# Changing a minibinder against a LexA DNA-binding domain

The target, a LexA repressor DNA-binding domain-containing protein from Pseudomonadota: MSGTLMMSQKQIAIIRAIMRGNAEGDFVDLDELLKLLPYTTTKQSLQFSIRALIKHGLIEKRPREVRRGRARRVLAPTLLAYRLMGEGIPGT

The starting binder, 85 residues long: SKKEDKRLQKEFYKAEEKQEDILLGEPSKKMVKEIKKAIKEVEKLIKKAKKLGSKKAKKLLKEIEDSLANLKANLKETIKILKAQ

Here is the predicted structure of the unmutated complex.
Amino acid sequence: MSGTLMMSQKQIAIIRAIMRGNAEGDFVDLDELLKLLPYTTTKQSLQFSIRALIKHGLIEKRPREVRRGRARRVLAPTLLAYRLMGEGIPGT
Amino acid sequence: SKKEDKRLQKEFYKAEEKQEDILLGEPSKKMVKEIKKAIKEVEKLIKKAKKLGSKKAKKLLKEIEDSLANLKANLKETIKILKAQ
């Protein structure tokens, strides 16, 4: 048994962007994340990806915070995500 | 008026908060129903924004229309996922 979870390159990029956070050092909301990714995507596609990551226990929802005049859902990595990324993810 | 513009904005922002949680949920028949309900709510907001016609309402209308497009795209994707199961 390899013991390695199989994640797509897009999933890895999303988790890394969430771990990096925004320019203020805080966890991101979805609109910030959309701008921080190293590849072009749509908001709809990103929402689908975030659903999958939440279902798999890699991303969690945090309380809403007021940002740019609106209450926005904040996204954070889980302990599992830190463990997977901190233990070195093999080059995919 | 300024009061009406602010009320429209608050109503839209509340609708978007509900949408955010709905769109991050597990695909299901319930989720499809909730997205359809959100679409109807946003369509009503579009009508309200057009009736107001102020500069702020016209700017907000663009945001509301983008929200509607996002809801419709998510509805299609959710239905596609459920059909593939």

The site on the target combined a helical surface, running from Lys43 to Lys55, with strands and loops bearing Arg64, Arg70, Arg72 and Arg73. The binder faced it mainly with helices 1 and 3.

All structures and binding effects here are computed estimates that only experiments could confirm. Each round changed the binder and compared the variant with the baseline, the best design up to then.

## Round 1: Glu16→Arg/Leu23→Ile

In helix 1, Glu16 formed a salt bridge with target Arg70. Leu23 lay against target Gln47, its backbone hydrogen-bonded to target Arg51. The pair was strongly disfavored by the calculation, and no reliable complex emerged. Charge repulsion from Arg70 is plausible, but neither change was isolated.

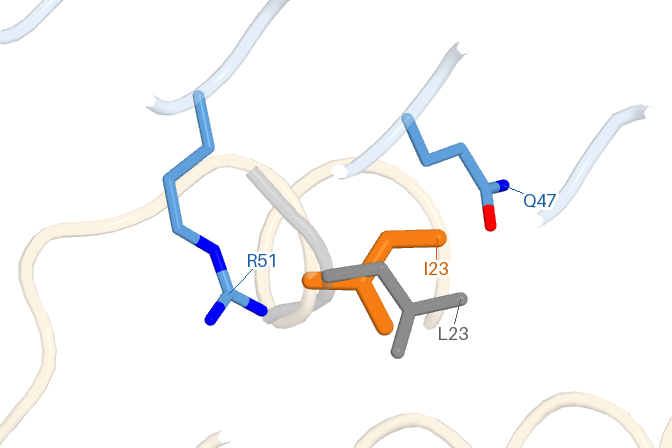
Leu23→Ile near target Gln47 and Arg51, with the old side chain gray, the new one orange and target residues blue. Throughout, dashed lines are the polar contacts of just the one model drawn; the text counts only contacts that most of the models share.

## Round 2: Glu20→Phe

Glu20, in helix 1, paired with target Arg64, rested against target Arg73 and hydrogen-bonded to its backbone. The variant was predicted to bind far more weakly. Its placement was uncertain, probably because phenylalanine supplies neither the charge nor the hydrogen bond.

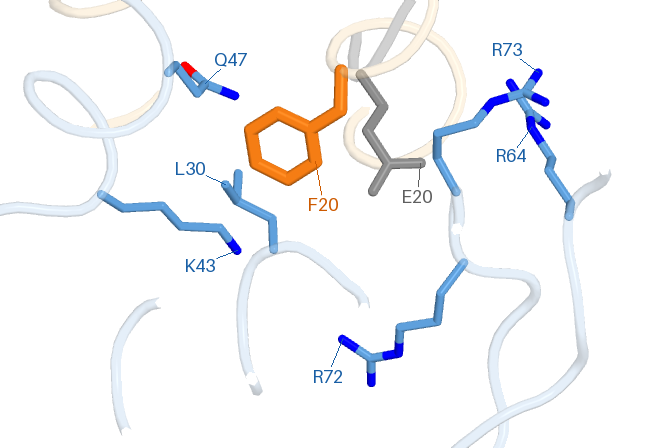
Glu20→Phe amid target residues including Arg64, Arg72 and Arg73.

## Round 3: Gly25→Lys

Gly25, in the loop after helix 1, only grazed target Arg51. The modelled interaction stayed about the same, so the baseline stood. Lysine made equally marginal contact.

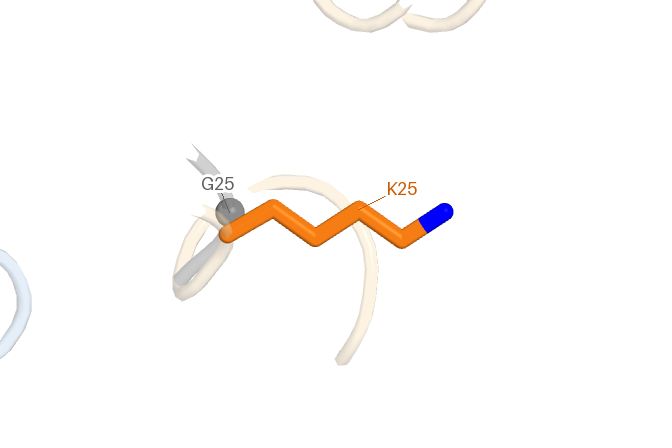
Gly25→Lys, with no target residue close enough to draw.

## Round 4: Phe12→Tyr

Phe12, in helix 1, brushed target Arg70. Adding a hydroxyl was predicted to improve binding, and this became the baseline. Tyr12 had no lasting target contact, but Glu16 gained a salt bridge to target Arg72 and Glu17 met target Ala71, suggesting an indirect benefit.

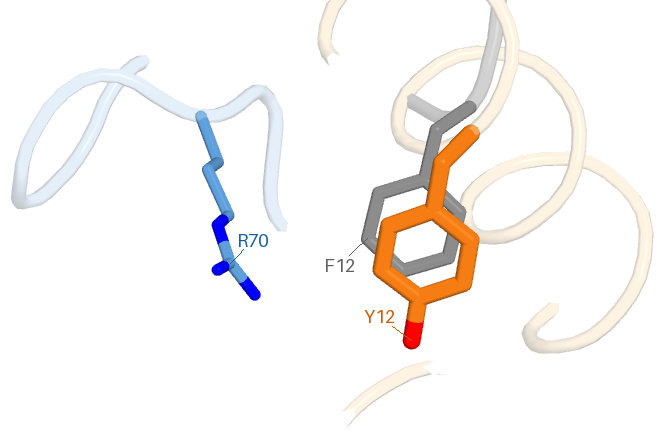
Phe12→Tyr near target Arg70.

## Round 5: Asp21→His/Ala73→Thr

Asp21 in helix 1 formed salt bridges with target Arg64 and Arg73, while Ala73 in helix 3 touched target Gln44. The modelled interaction got weaker. The binder sat differently, with His21 against target Ala52 and Thr73 out of steady contact. Losing the acid may have loosened the original arrangement, though threonine could also have contributed.

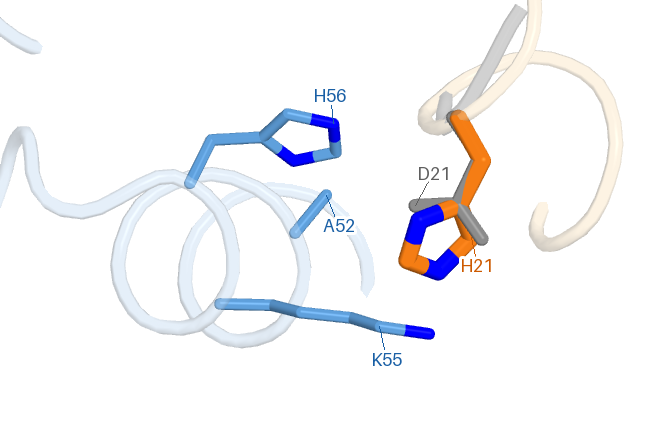
Asp21→His near target Ala52, Lys55 and His56, with the old binder laid onto the new pose.

## Round 6: Asp21→Lys/Asn74→Tyr

Asp21 held target Arg64 and Arg73. Asn74, in helix 3, hydrogen-bonded to target Gln47 and Arg51 and touched target Phe48. These changes were predicted to impair binding severely, leaving no dependable pose. Either a positive charge facing arginines or a bulky ring in a polar network could be responsible.

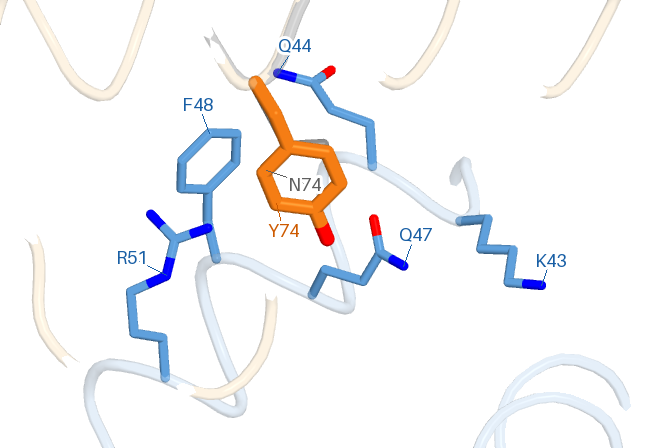
Asn74→Tyr near target Gln47, Phe48 and Arg51, with the variant laid onto the earlier pose.

## Round 7: Leu23→Arg

Leu23 contacted target Gln47 and, through its backbone, target Arg51. The calculation strongly disfavored arginine. It still reached Gln47, but the backbone bond disappeared, as did the bonds from binder Tyr13, Glu16 and Asn74 to target Arg70, Arg72 and Arg51, respectively. A long, positive side chain probably fitted poorly beside Arg51.

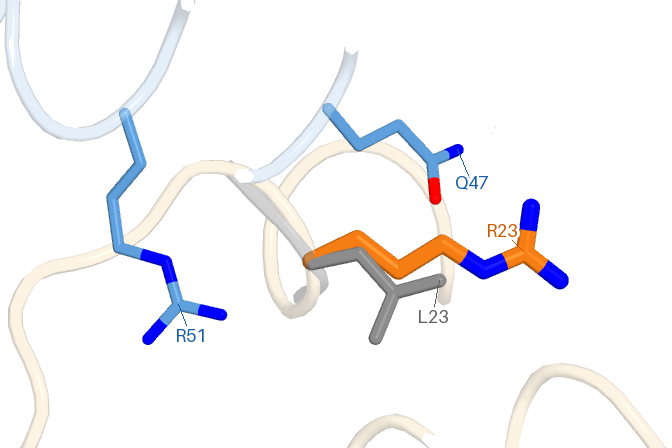
Leu23→Arg beside target Gln47 and Arg51.

## Round 8: Leu52→Ile

Leu52, in helix 2, had no persistent contact with the target. Predicted binding was essentially unchanged, and the swap was not kept. Isoleucine likewise stayed clear of the interface.

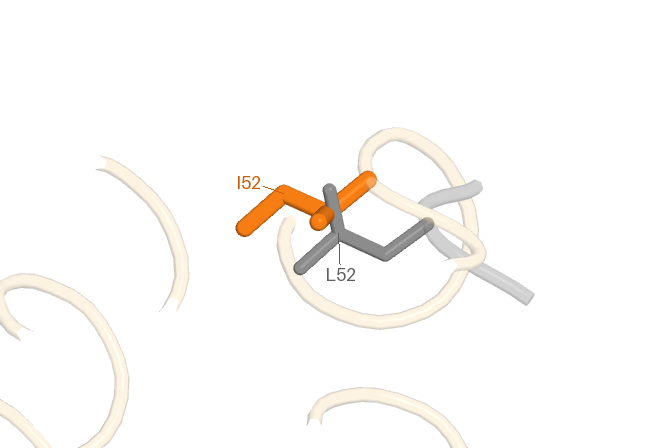
Leu52→Ile, with no target residue within drawing range.

## Round 9: Leu23→Phe/Glu77→Arg

Leu23 adjoined target Gln47 and Arg51, and Glu77 in helix 3 leaned on target Phe48. The variant was predicted to bind more weakly. Both new residues kept those contacts, and binder Leu24 and Ile81 reached target Lys61 and Phe48, respectively. However, Glu16 lost target Arg72 and Asn74 lost its bond to target Arg51, which may have outweighed the added packing.

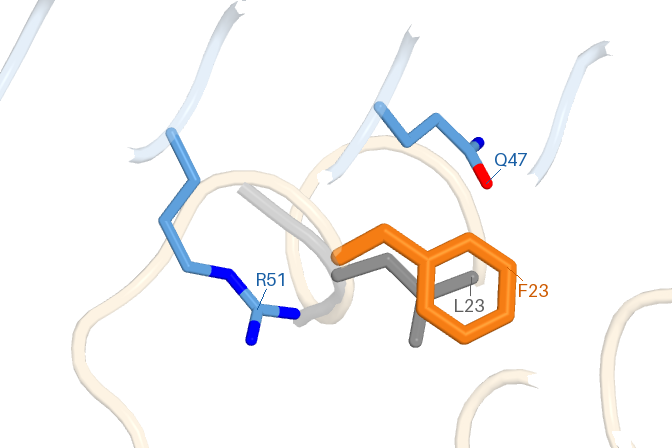
Leu23→Phe beside target Gln47 and Arg51.

## Round 10: Glu17→Asp/Glu77→Ala

Glu17, in helix 1, touched target Arg64 and Ala71, with a backbone hydrogen bond to Arg64. Glu77 lay against target Phe48. Together, the changes weakened the modelled interaction. Asp17 formed salt bridges with target Arg64 and Arg70, and Ala77 and Ile81 touched Phe48. Yet the backbone bond vanished, along with the bonds from binder Tyr13 and Glu63 to Arg70 and from Glu16 to target Arg72. The new salt bridges apparently did not compensate.

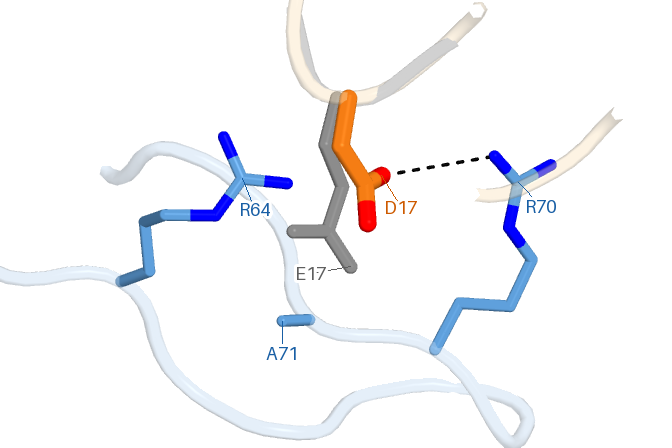
Glu17→Asp near target Arg64, Arg70 and Ala71.

## Round 11: Glu26→Arg

The loop residue Glu26 rested against target Lys55. Reversing its charge was predicted to impair binding. Arg26 made no steady contact, perhaps repelled by the lysine, and binder Asn70 lost its packing against target Gln44.

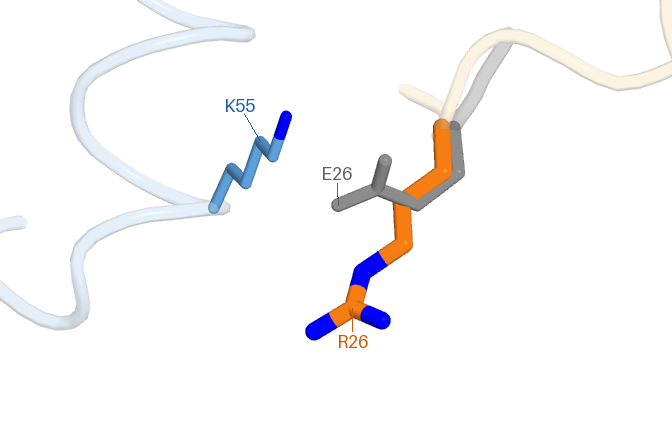
Glu26→Arg near target Lys55.

## Round 12: Leu23→Thr

Leu23 sat by target Gln47 and Arg51. With threonine, the modelled interaction got much weaker, and the binder could not be placed reliably. This shorter, polar residue branches near the backbone and may suit both the helix and the contact less well.

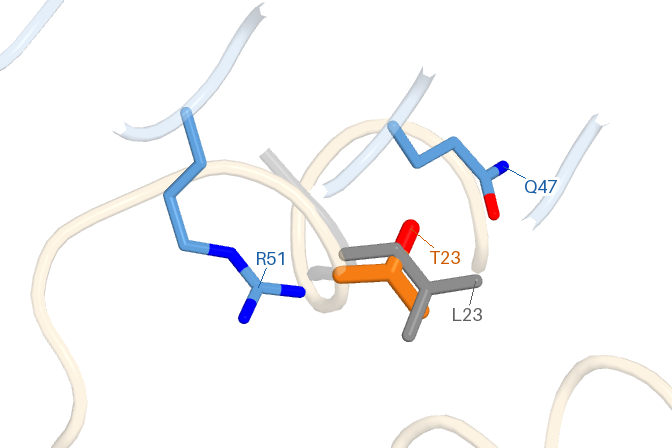
Leu23→Thr near target Gln47 and Arg51, with the variant laid onto the earlier pose.

## Round 13: Pro27→Val

Pro27, in the loop, skimmed target Arg51. The variant was predicted to bind more tightly and became the baseline, retaining Tyr12. Valine was just as peripheral. Binder Ile81 gained contact with target Phe48, while Glu17 and Asn70 lost packing against target Ala71 and Gln44, respectively. These contacts do not clearly explain the gain.

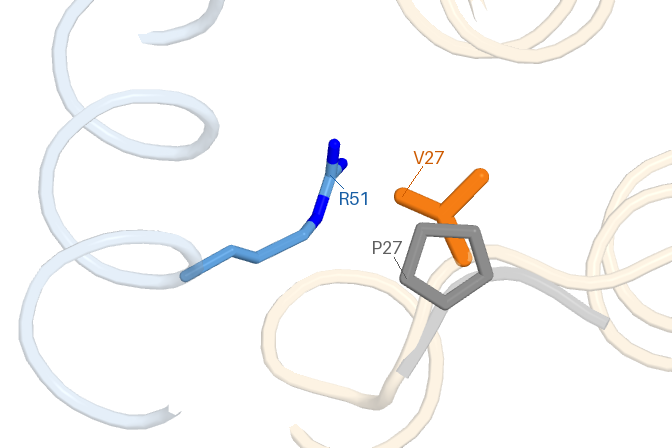
Pro27→Val near target Arg51.

## Round 14: Glu17→Asn/Glu20→Ala

Both glutamates engaged target Arg64, and Glu20 also held target Arg73. The calculation heavily disfavored this pair and yielded no trustworthy complex. As in round 2, losing the acid at position 20 was a likely cause, although Asn17 may have added to it.

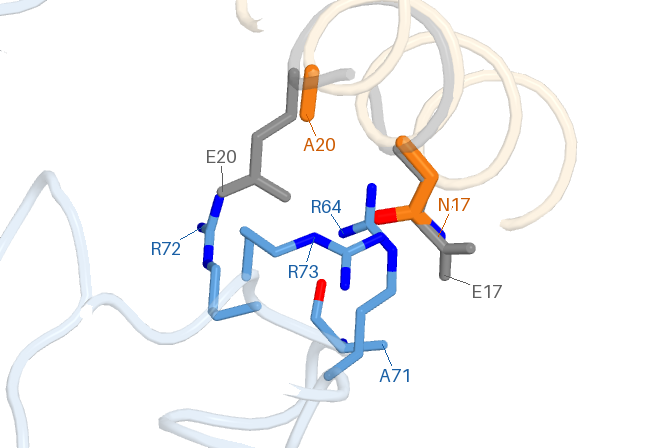
Glu17→Asn/Glu20→Ala near target Arg64, Ala71, Arg72 and Arg73, with the variant laid onto the earlier pose.

## Round 15: Leu23→Ile/Glu63→Lys

Leu23 met target Gln47 and Arg51, while Glu63 in helix 3 paired with target Arg70. Weaker binding was predicted. Ile23 kept only Gln47, and Lys63 disengaged. Binder Glu20 also lost its bond to the target's Arg73 backbone, and Ile81 left target Phe48. Both the altered shape and the reversed charge could have mattered.

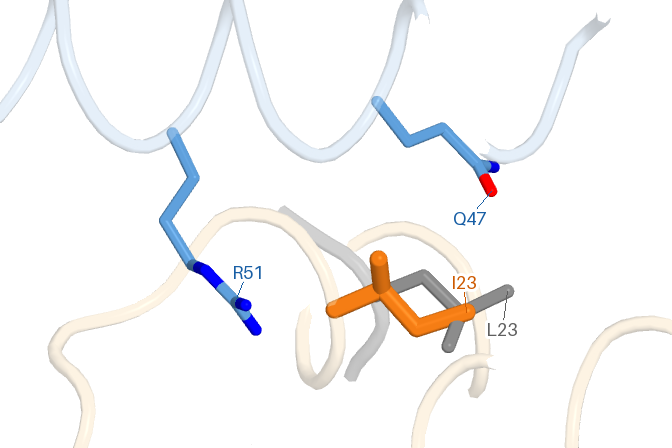
Leu23→Ile beside target Gln47 and Arg51.

## Round 16: Asp21→Tyr

Asp21 bridged target Arg64 and Arg73. Tyrosine was predicted to impair binding greatly, and no convincing pose remained. This single change supported the inference from rounds 5 and 6 that these arginines need an acidic partner here.

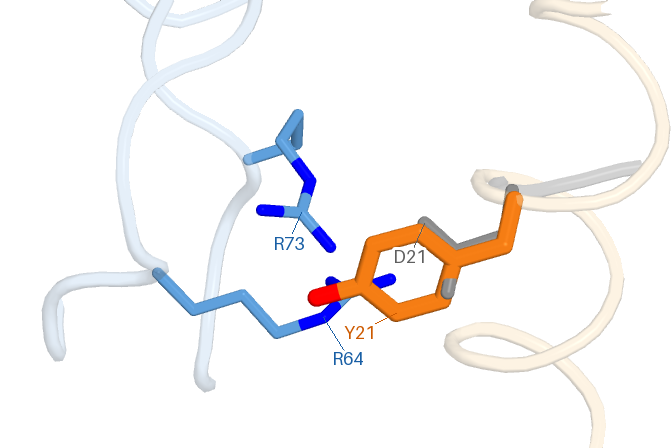
Asp21→Tyr near target Arg64 and Arg73, with the variant laid onto the earlier pose.

## Round 17: Leu23→Phe

Leu23 still contacted target Gln47 and Arg51. Phenylalanine alone made the modelled interaction far weaker. The binder moved, bringing Phe23 against target Met6 and Ser8. The ring had fitted the original site in round 9, with a different baseline and a second change, so simple crowding is an incomplete explanation.

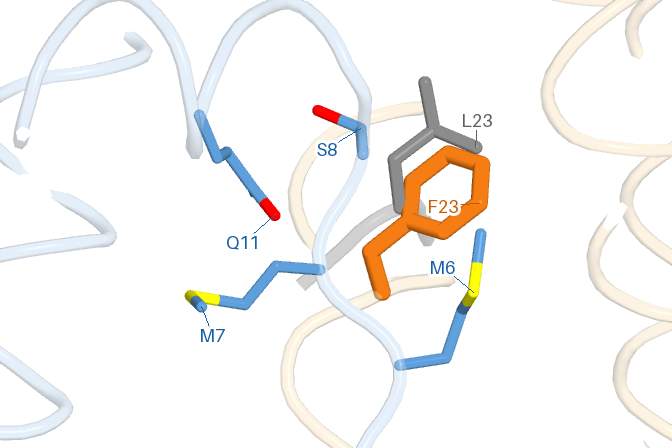
Leu23→Phe near target Met6, Met7, Ser8 and Gln11, with the old binder laid onto the new pose.

## Round 18: Glu77→Asp/Lys80→Ala

In helix 3, Glu77 touched target Phe48, whereas Lys80 had no stable target contact. The pair was strongly favored by the calculation and became the baseline. Asp77 kept Phe48 and added a hydrogen bond to target Gln44, while Ala80 remained out of contact. The shorter acid may have been better positioned, and removing a lysine may have suited this positive surface, but their contributions were not separated.

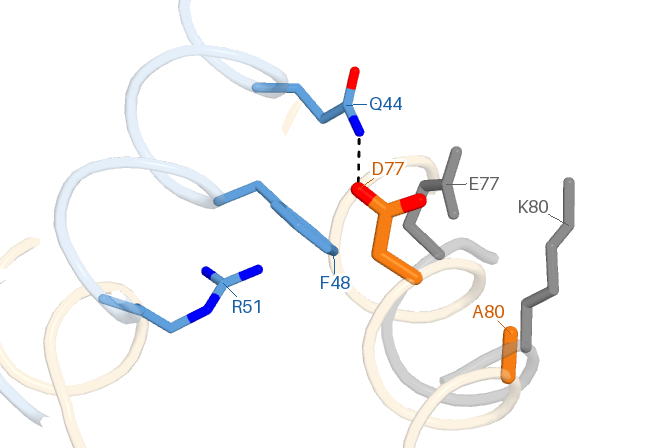
Glu77→Asp/Lys80→Ala with target Gln44, Phe48 and Arg51.

## Round 19: Glu20→Gln/Ala73→Glu

Glu20 engaged target Arg64 and Arg73, and binder Ala73 lay against target Gln44. The variant was predicted to bind much more weakly, with no credible placement. Glutamine keeps glutamate's shape without its charge, again suggesting that position 20 needs an acid, though Glu73 might also have crowded Gln44.

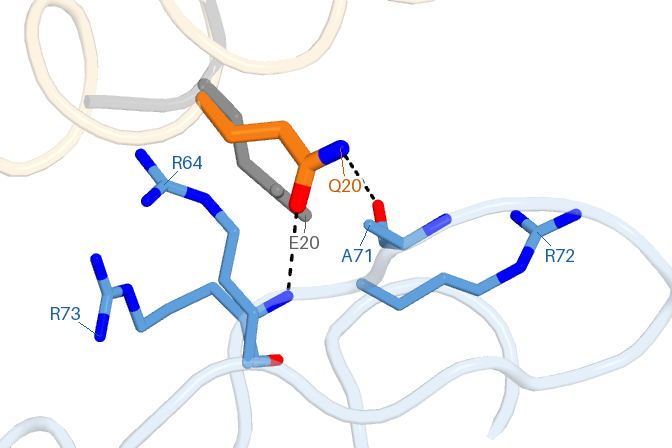
Glu20→Gln near target Arg64, Ala71, Arg72 and Arg73.

## The resulting design

The best design came from round 18 and carried Phe12→Tyr/Pro27→Val/Glu77→Asp/Lys80→Ala. It was predicted to bind far more tightly than the start, with a confidently modelled interface.

Its sequence: SKKEDKRLQKEYYKAEEKQEDILLGEVSKKMVKEIKKAIKEVEKLIKKAKKLGSKKAKKLLKEIEDSLANLKANLKDTIAILKAQ

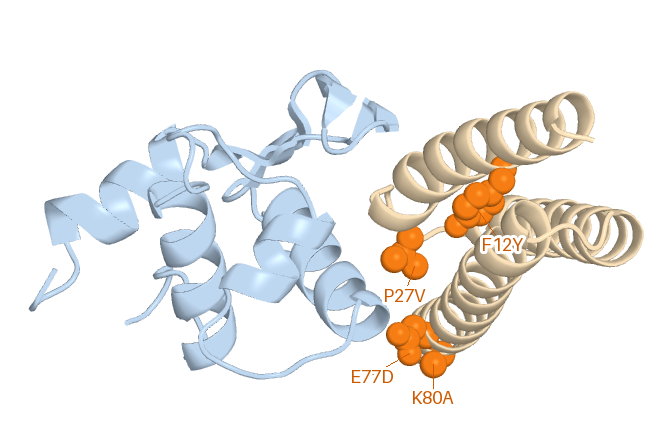
The final complex, with the target pale blue, the binder pale orange and side chains that differ from the start as orange spheres.

## What this target wants from a binder

The predictions favor acids facing the target's arginines. Binder Glu20 and Asp21, engaging target Arg64 and Arg73, had the clearest support. Glu16, Glu17, Glu63 and Tyr13 completed the network around target Arg64, Arg70 and Arg72, though none was changed alone.

Against the target's helical surface, the predictions favor leucine at binder position 23, beside target Gln47 and Arg51. Compact polar residues, Asn70, Asn74 and Asp77, supplied hydrogen bonds to target Gln44, Gln47 and Arg51. Binder Leu24, Met31, Ala73 and Ile81 provided nonpolar contact with target Ile50, Arg51, Gln44 and Phe48, respectively. At the margins, Tyr12 and Val27 were favored despite little direct contact, as was Ala80 together with Asp77.

The calculations argue against removing the acids at 20 and 21, replacing Leu23, or putting positive charge opposite the target's basic residues, as at position 26. They also caution against gaining new contacts at the cost of established hydrogen bonds and salt bridges.